# Fitting a nanobody to a putative endonuclease

How can a binder cover exposed hydrophobic side chains while satisfying the charges and backbone groups beside them? That is the problem at this site on a putative endonuclease from Xanthomonadales, where strands, helices and a loop meet. All structures and binding effects here are computed, and none is measured.

Target: MTISTQPAAAHTTKPLKSWCVYLIECRNGSYYAGITNRLDARYAAHVAGRGARYTRANPPLRLLGFRSFPDRSSASRAEWQIKQLPREKKLQFLES

Starting nanobody: QVQLVESGGGLVQAGGSLRLSCVVSGSISDYDFIGWYRQAPGKQRELVAAITSVGHRNYVDSVKGRFTISKDNAKKTVYLQMNSLKPEDTADYFCNLNRFRGRGLNVWGQGTQVTVSS

The predicted pose of the binder on its target:
């Protein structure tokens, strides 16, 4: 997971990419799941109304959690898995 | 102007333990995301552990079961307990507080070095 940060030295090296599945609680009480390799930027985009159609219609209330994966493929499979789970099990999925 | 000061780093043998502290000059209860990041030489800064505003704690796979993030709102301090340390945990460790709502606020410390010898 990559973030925008201060020391210039991080920009001169070959990046190690990691991905995560994240879970947002929306103001209407629903949960929204997605994947990203830049959680801080992605969540900020959702808050600003630039994240997804669903979160524009149902604004984010808070970030509930995330779970890291070594690549986009594994994060995508996990996103599919979390979307299949009942609401009460989605948080438990992130703890693994 | 909020400031973060990390401490607790040092040289430790493989298998050892360290506890990192991040002392914050202001309240820590109003942030959406509190995290520990690390940066090894020649690597991009990566997230290690995080705690959300609802208290949910998350870890990257390489540290699960070995590292524990916690916070103490009264002491305005964030901790990273690191057990069973490995040479690949060698890095600069940084504390981060992030509030995405309102004006937004993204605060970093200066880091504390952890070196794990084999």
């Amino acid at each position: 997971m990559t973030i925008s940060t201060q020391p210039a030295a991080a920009h001169t090296t070959k990046p190690l990419k990691s991905w995560c599945v994240y879970l947002i609680e929306c103001r209407n009480g629903s949960y929204y799941a997605g994947i990203t390799n830049r959680l801080d930027a992605r969540y900020a985009a959702h808050v600003a109304g630039r994240g997804a159609r669903y979160t524009r219609a149902n604004p984010p209330l808070r970030l509930l959690g995330f779970r890291s994966f070594p690549d986009r493929s594994s994060a995508s499979r996990a996103e599919w898995q979390i979307k299949q789970l009942p609401r009460e099990k989605k948080l438990q999925f992130l703890e693994s | 102007q909020v400031q973060l000061v990390e401490s607790g780093g040092g040289l430790v043998q493989a298998g050892g333990s360290l506890r990192l502290s991040c002392v914050v000059s202001g309240s820590i209860s109003d942030y959406d995301f509190i995290g520990w990041y690390r940066q090894a030489p020649g690597k991009q800064r990566e997230l290690v552990a995080a705690i959300t505003s609802v208290g949910h704690r998350n870890y990257v796979d390489s540290v699960k079961g070995r590292f524990t993030i916690s916070k103490d709102n009264a002491k305005k301090t964030v901790y990273l307990q690191m057990n069973s340390l490995k040479p690949e945990d060698t890095a600069d460790y940084f504390c981060n507080l992030n509030r995405f709502r309102g004006r937004g606020l993204n605060v970093w410390g200066q880091g504390t070095q952890v070196t794990v010898s084999s």

Numbering runs sequentially along each chain, without an antibody scheme. Residues belong to the nanobody unless marked as the target's, and CDR1 to CDR3 are its binding loops. Each design is built on and compared with the baseline, the best design so far.

## p.Phe100Tyr/p.Arg101Ile

Q: In CDR3, Phe100 rests on target Asp40 and Tyr43, and Arg101 grazes target Leu61. What is expected from these swaps?

A: Binding is likely comparable, so the baseline stays. Tyr100 adds target Ala44, and Ile101 meets target Val47, Pro60 and Leu61. The nanobody shifts, however, and lost CDR2 hydrogen bonds may offset the extra packing.

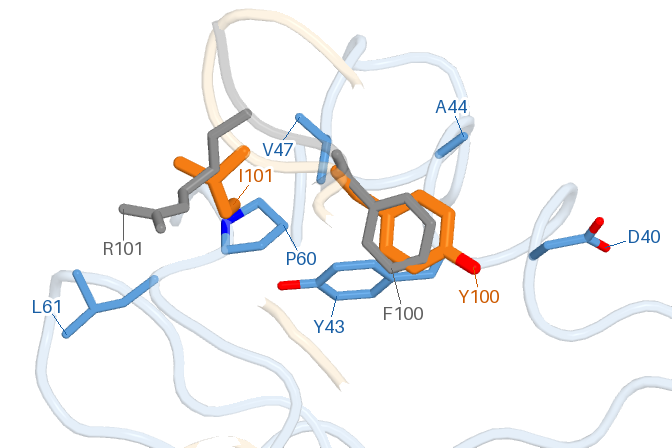
p.Phe100Tyr/p.Arg101Ile near target Asp40, Tyr43 and Leu61, with old side chains gray, new ones orange and target residues blue. In every panel, a dashed line is a polar contact in that particular model; the text follows the consensus of the predictions, so the two can differ.

## p.Phe33Asn/p.Thr52Tyr

Q: Phe33 in CDR1 touches target Phe66. Thr52 in CDR2 contacts target Leu63 and Leu64, hydrogen-bonding to the latter's backbone. Could these swaps weaken the interaction?

A: Yes, they likely weaken it, and no reliable complex emerges. Asparagine gives up hydrophobic surface and tyrosine may crowd the strand, so either could be responsible.

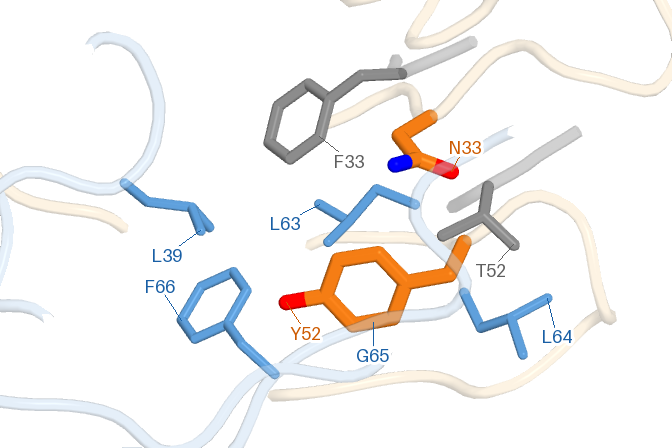
p.Phe33Asn/p.Thr52Tyr near target Leu63, Leu64 and Phe66.

## p.Asn58Trp/p.Asn106Asp

Q: Asn58 in CDR2 touches target Phe66 and hydrogen-bonds to the backbone of target Phe66 and Leu94. Asn106 in CDR3 brushes target Ser4. Would this variant lose grip?

A: No, its predicted grip tightens greatly, and it becomes the baseline. Trp58 lies against target Phe66 and hydrogen-bonds to target Ser68, while Asp106 has no lasting contact. Tryptophan offers a broad ring and a hydrogen-bond donor, a plausible advantage, though the swaps come together.

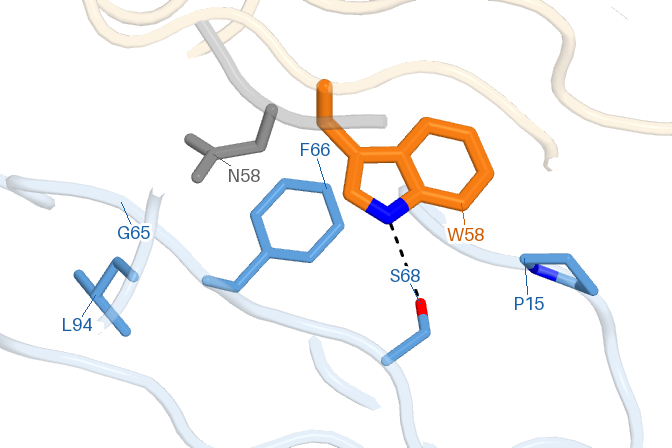
p.Asn58Trp near target Phe66, Ser68 and Leu94.

## p.Phe33Leu

Q: Phe33 in CDR1 sits against target Phe66. How should leucine compare?

A: Binding is likely improved, and Leu33 joins the baseline. It still touches target Phe66, and Thr52 gains packing on target Leu63, although Asp32 loses a hydrogen bond to target Tyr43. A smaller hydrophobic side chain may let the surfaces settle together.

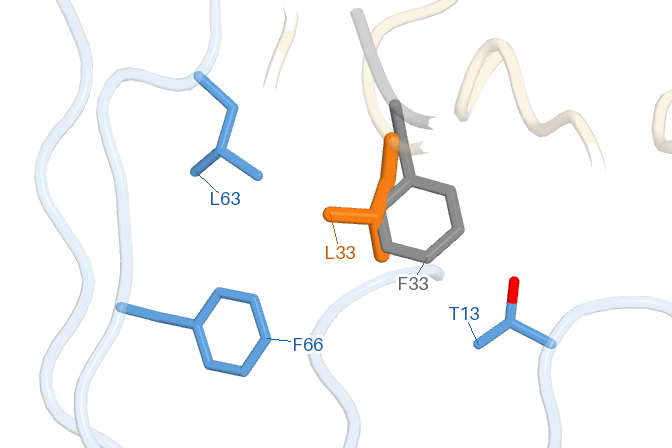
p.Phe33Leu near target Leu63 and Phe66.

## p.Asp32Gly/p.Arg103Thr

Q: Asp32 in CDR1 skims target Tyr43, Arg62 and Leu63, while Arg103 in CDR3 has no regular partner. Could these swaps weaken binding?

A: Yes, the predicted loss is large. Neither new residue holds a contact, and the nanobody shifts. The contacts do not explain the loss, though glycine might loosen CDR1.

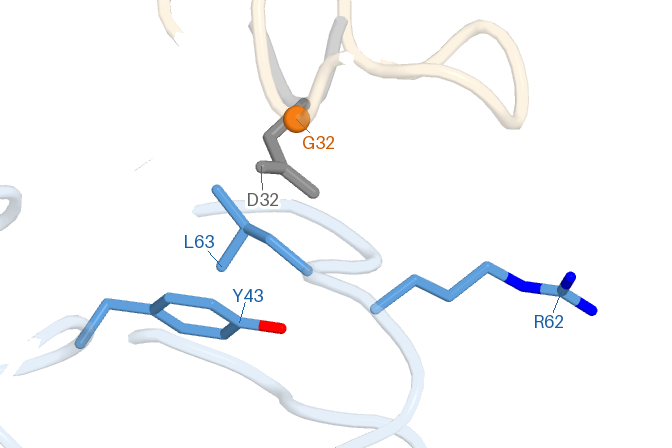
p.Asp32Gly near target Tyr43, Arg62 and Leu63.

## p.Trp58Asn/p.Asp106Asn

Q: Trp58 covers target Phe66 and Ser68, hydrogen-bonding to the serine, and Asp106 grazes target Gln6. Would restoring both asparagines cost grip?

A: Yes, the modelled grip loosens. Asn58 touches target Phe66 and bonds to its backbone but misses target Ser68, and Asn106 has no stable partner. The earlier pair of swaps thus appears useful alongside Leu33 too.

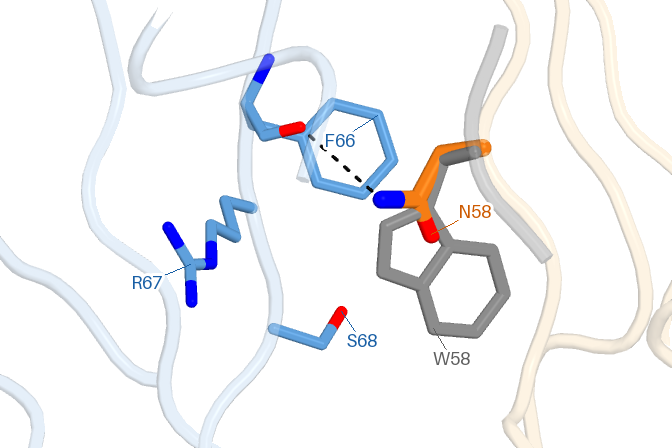
p.Trp58Asn near target Phe66, Arg67 and Ser68.

## p.Thr52Ala

Q: Thr52 touches target Leu63 and Leu64 and hydrogen-bonds to the latter's backbone. What is the forecast for alanine?

A: Binding is likely much impaired, with no dependable placement on the target. Alanine lacks threonine's hydroxyl and branching methyl, suggesting that this small polar anchor helps position CDR2 on the strand.

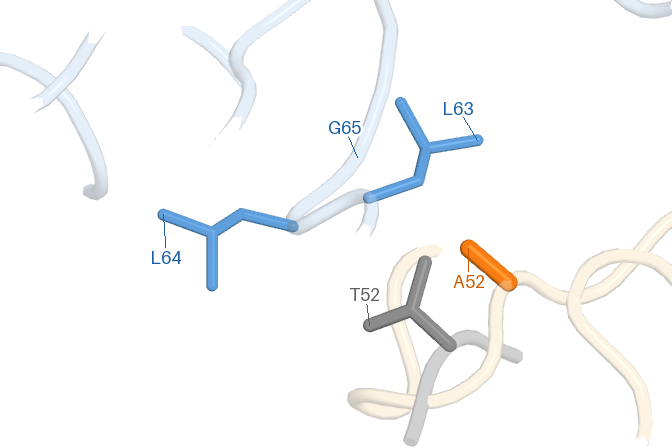
p.Thr52Ala near target Leu63, Leu64 and Gly65.

## p.Ser53Leu/p.Asp106Ile

Q: Ser53 in CDR2 brushes target Arg62 and Leu63, and Asp106 brushes target Gln6. Could hydrophobic replacements weaken the interaction?

A: Yes, they likely do. Leu53 finds no lasting partner, and Ile106 only skims target Ser4 and Thr5. The added hydrophobic surface probably stays exposed and earns little.

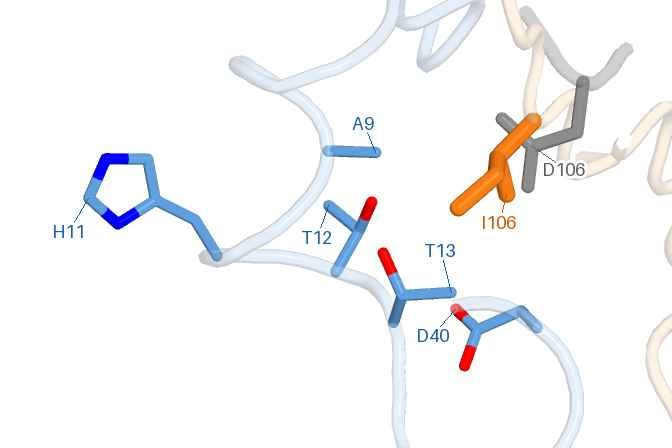
p.Asp106Ile with target His11, Thr12, Thr13 and Asp40.

## p.His56Val/p.Asn98Arg

Q: His56 in CDR2 meets target Gly65, Phe66 and Leu94, bonding to the leucine's backbone. Asn98 in CDR3 has no consistent contact. Would this variant lose grip?

A: No, its computed grip tightens, making it the baseline. Val56 nestles against target Leu64, Gly65, Leu91 and Glu95, and Arg98 forms a salt bridge with target Asp40. Framework Arg45 also gains backbone-to-backbone hydrogen bonds with target Thr12 and Lys14. Both hydrophobic fit and charge pairing may contribute.

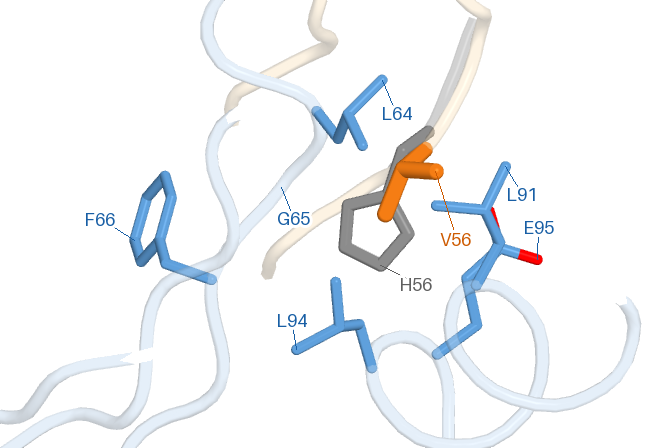
p.His56Val near target Leu64, Gly65, Leu91 and Glu95.

## p.Gly55Asp/p.Arg98Gly

Q: Gly55 in CDR2 grazes target Glu95, and Arg98 pairs with target Asp40. What should these swaps do?

A: Binding is likely much impaired, and no credible complex is found. Glycine cannot form the salt bridge, and aspartate could repel target Glu95. Their effects cannot be separated.

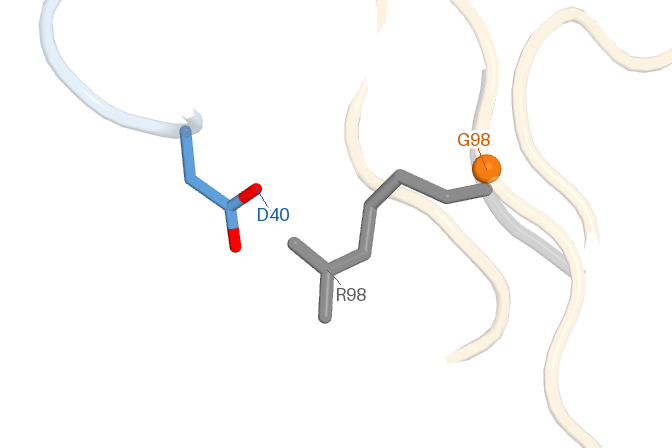
p.Arg98Gly near target Asp40, with the variant overlaid on the baseline's pose.

## p.Asp32Leu/p.Arg57Lys

Q: Asp32 lightly touches target Tyr43, Arg62 and Leu63. Arg57 in CDR2 holds target Glu95 through a salt bridge and a backbone hydrogen bond. Could these swaps weaken binding?

A: Yes, likely by a lot, leaving no trustworthy pose. Lysine keeps the charge but lacks arginine's forked hydrogen-bonding tip. Asp32 may also matter, since both designs replacing it fare badly, though each carries another swap.

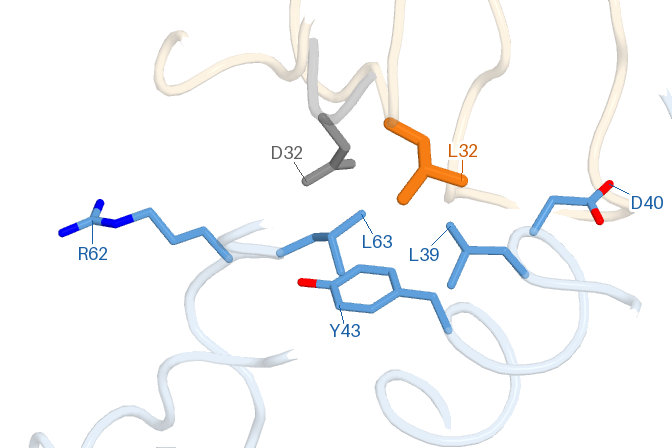
p.Asp32Leu near target Tyr43, Arg62 and Leu63.

## p.Gly55Arg/p.Phe100Ile

Q: Gly55 skims target Glu95, while Phe100 spans target Asp40, Tyr43 and Ala44. Would this variant lose grip?

A: Yes, its grip is expected to loosen. Arg55 gains no salt bridge, and Ile100 keeps only target Tyr43. A flat ring probably covers this helix better, though the arginine could share the blame.

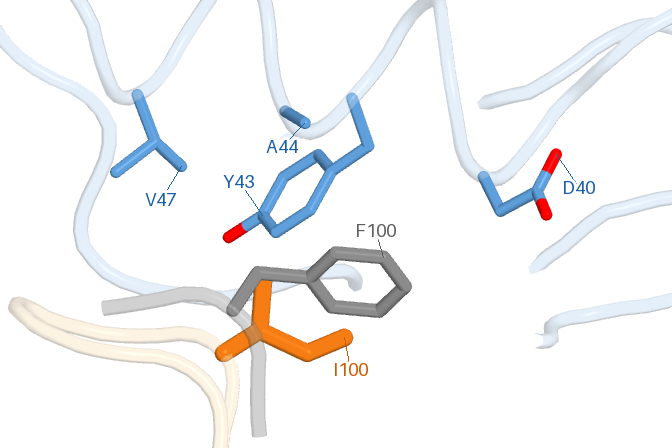
p.Phe100Ile near target Asp40, Tyr43 and Ala44.

## p.Trp58Asn/p.Gly102Pro

Q: Trp58 now touches target Leu16 and Phe66 and bonds to target Ser68. Gly102 in CDR3 has no steady partner. What is predicted here?

A: Binding is likely much impaired. Asn58 bonds to the backbone of target Phe66 and Leu94 but loses target Leu16 and Ser68, and framework contacts with target residues 12 to 14 thin out. Pro102 makes no lasting contact, yet could reshape CDR3, so the cause is uncertain.

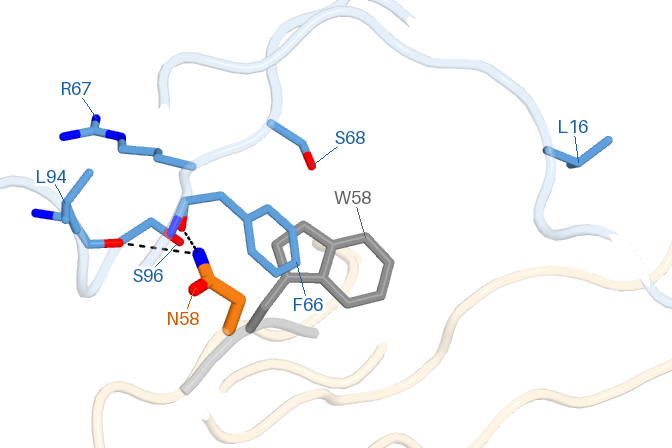
p.Trp58Asn near target Leu16, Phe66, Ser68 and Leu94.

## p.Thr52Arg/p.Val56Ile

Q: Thr52 touches target Leu64 and bonds to its backbone, and Val56 fits among target Leu64, Gly65, Leu91 and Glu95. Could these swaps weaken the interaction?

A: Yes, severe weakening is predicted, with no reliable arrangement. Both enlarge closely packed side chains, so crowding is plausible. Like tyrosine and alanine, arginine also cannot place a hydroxyl where Thr52 does.

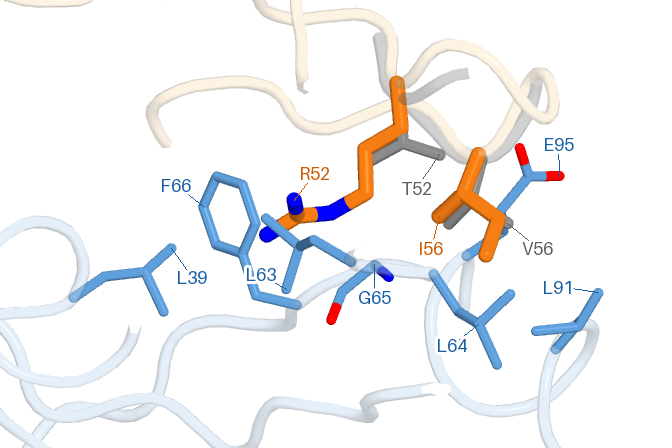
p.Thr52Arg/p.Val56Ile near target Leu64 and Leu91, with the variant overlaid on the baseline's pose.

## p.Arg57Pro/p.Arg98Ser

Q: Arg57 pairs with target Glu95, and Arg98 with target Asp40. Would this variant lose grip?

A: Yes, its predicted grip loosens sharply. Pro57 merely rests on target Glu95, lacking both the charge and a backbone NH, and Ser98 has no stable partner. Losing both salt bridges is a likely cause, though neither is tested alone.

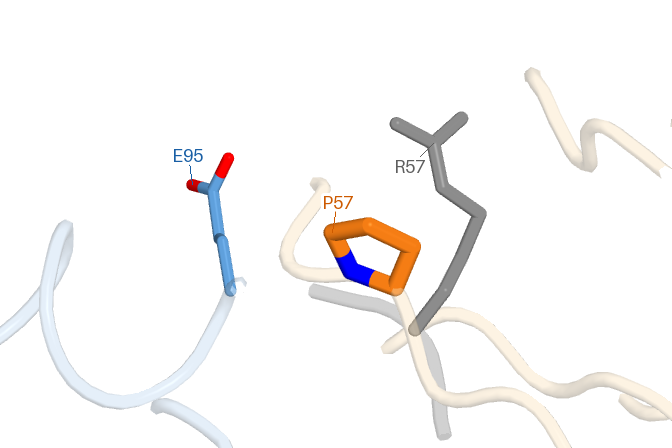
p.Arg57Pro beside target Glu95.

## p.Trp58Asn

Q: Trp58 contacts target Leu16, Phe66 and Ser68. What is expected from asparagine as the only swap?

A: Binding is likely much impaired, which isolates the value of Trp58. Asn58 bonds to target Ser96 and the backbone of target Phe66, but the nanobody shifts and Arg45 loses its backbone bonds to target Thr12 and Lys14. The large ring probably helps seat the wider interface.

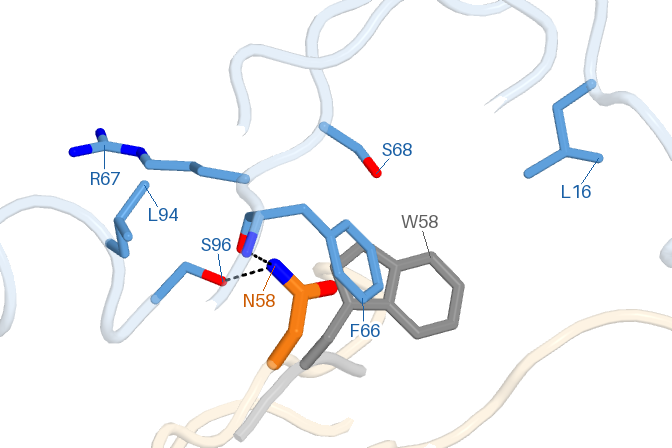
p.Trp58Asn near target Leu16, Phe66, Ser68 and Ser96.

## p.Arg99Leu

Q: Arg99 in CDR3 has no regular contact with the target. Could leucine weaken binding?

A: Unlikely; predicted binding stays similar, and the baseline is kept. Leu99 also finds no partner, so this side chain probably lies outside the interface.

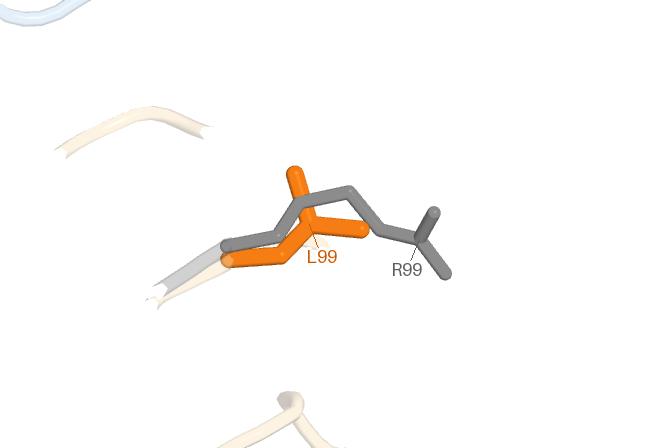
p.Arg99Leu, with no target residue close enough to draw.

## p.Val56His

Q: Val56 touches target Leu64, Gly65, Leu91 and Glu95. Would restoring histidine cost grip?

A: Yes, the modelled grip loosens. His56 regains its bond to the backbone of target Leu94 but misses target Leu64 and Leu91, and Arg57 loses its salt bridge to target Glu95. Valine therefore helps in its own right, probably by fitting compactly between the leucines.

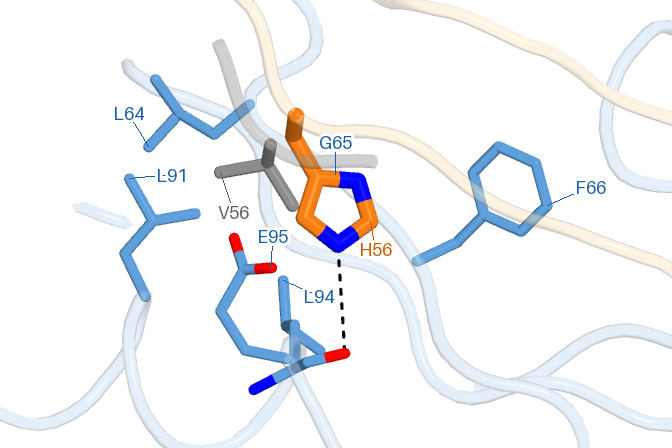
p.Val56His near target Leu64, Leu91, Leu94 and Glu95.

## p.Val54Leu

Q: Val54 in CDR2 rests on target Leu64. How should leucine compare?

A: Binding is likely much impaired. Leu54 reaches target Arg62 as well as Leu64, but the nanobody shifts and Val56 loses target Leu91. The longer side chain may push CDR2 out of place.

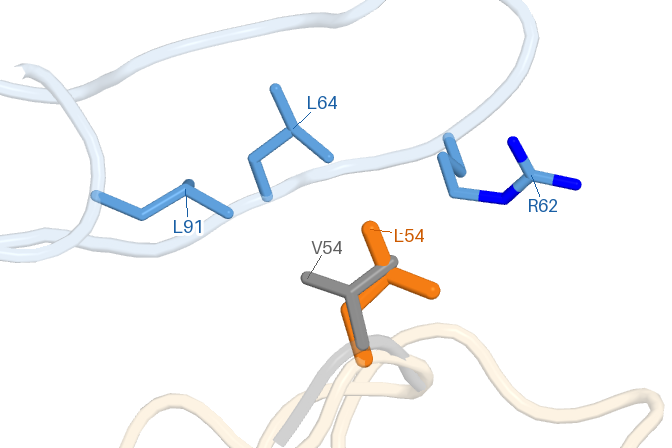
p.Val54Leu near target Arg62, Leu64 and Leu91.

## What the predictions favor

The best design carries p.Phe33Leu/p.His56Val/p.Asn58Trp/p.Asn98Arg/p.Asn106Asp. It is predicted to bind far better than the starting nanobody, with a confidently modelled interface.

Final nanobody: QVQLVESGGGLVQAGGSLRLSCVVSGSISDYDLIGWYRQAPGKQRELVAAITSVGVRWYVDSVKGRFTISKDNAKKTVYLQMNSLKPEDTADYFCNLRRFRGRGLDVWGQGTQVTVSS

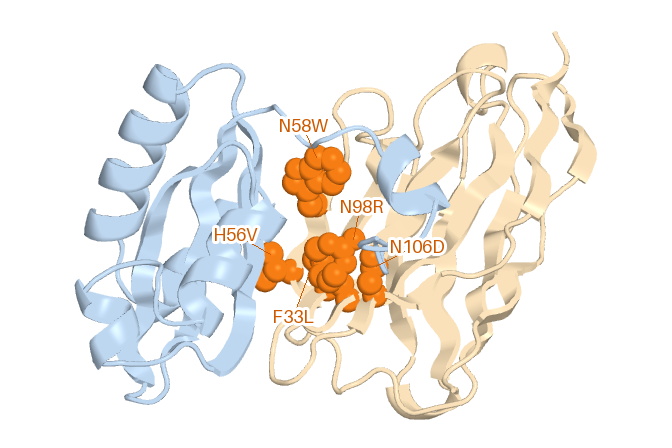
The whole final complex, with the target pale blue, the nanobody pale orange and side chains differing from the start as orange spheres.

CDR2 carries the core of the interface. The predictions favor threonine at 52 to bond to the backbone of target Leu64, compact valines at 54 and 56 around that leucine, and tryptophan at 58 against target Leu16, Phe66 and Ser68. In CDR1, leucine is preferred to phenylalanine at 33.

Arg57 and Arg98 facing target Glu95 and Asp40, an aromatic ring at 100 against the target's Tyr43 helix, and Asp32 also look worth keeping, though their evidence comes from paired swaps. Framework residues 37 and 44 to 46 extend the interface along target residues 12 to 14.

The predictions argue against replacing Thr52, enlarging the valines, shrinking Trp58 to asparagine or removing the salt bridges. Hydrophobic side chains with nothing to pack against bring no expected gain.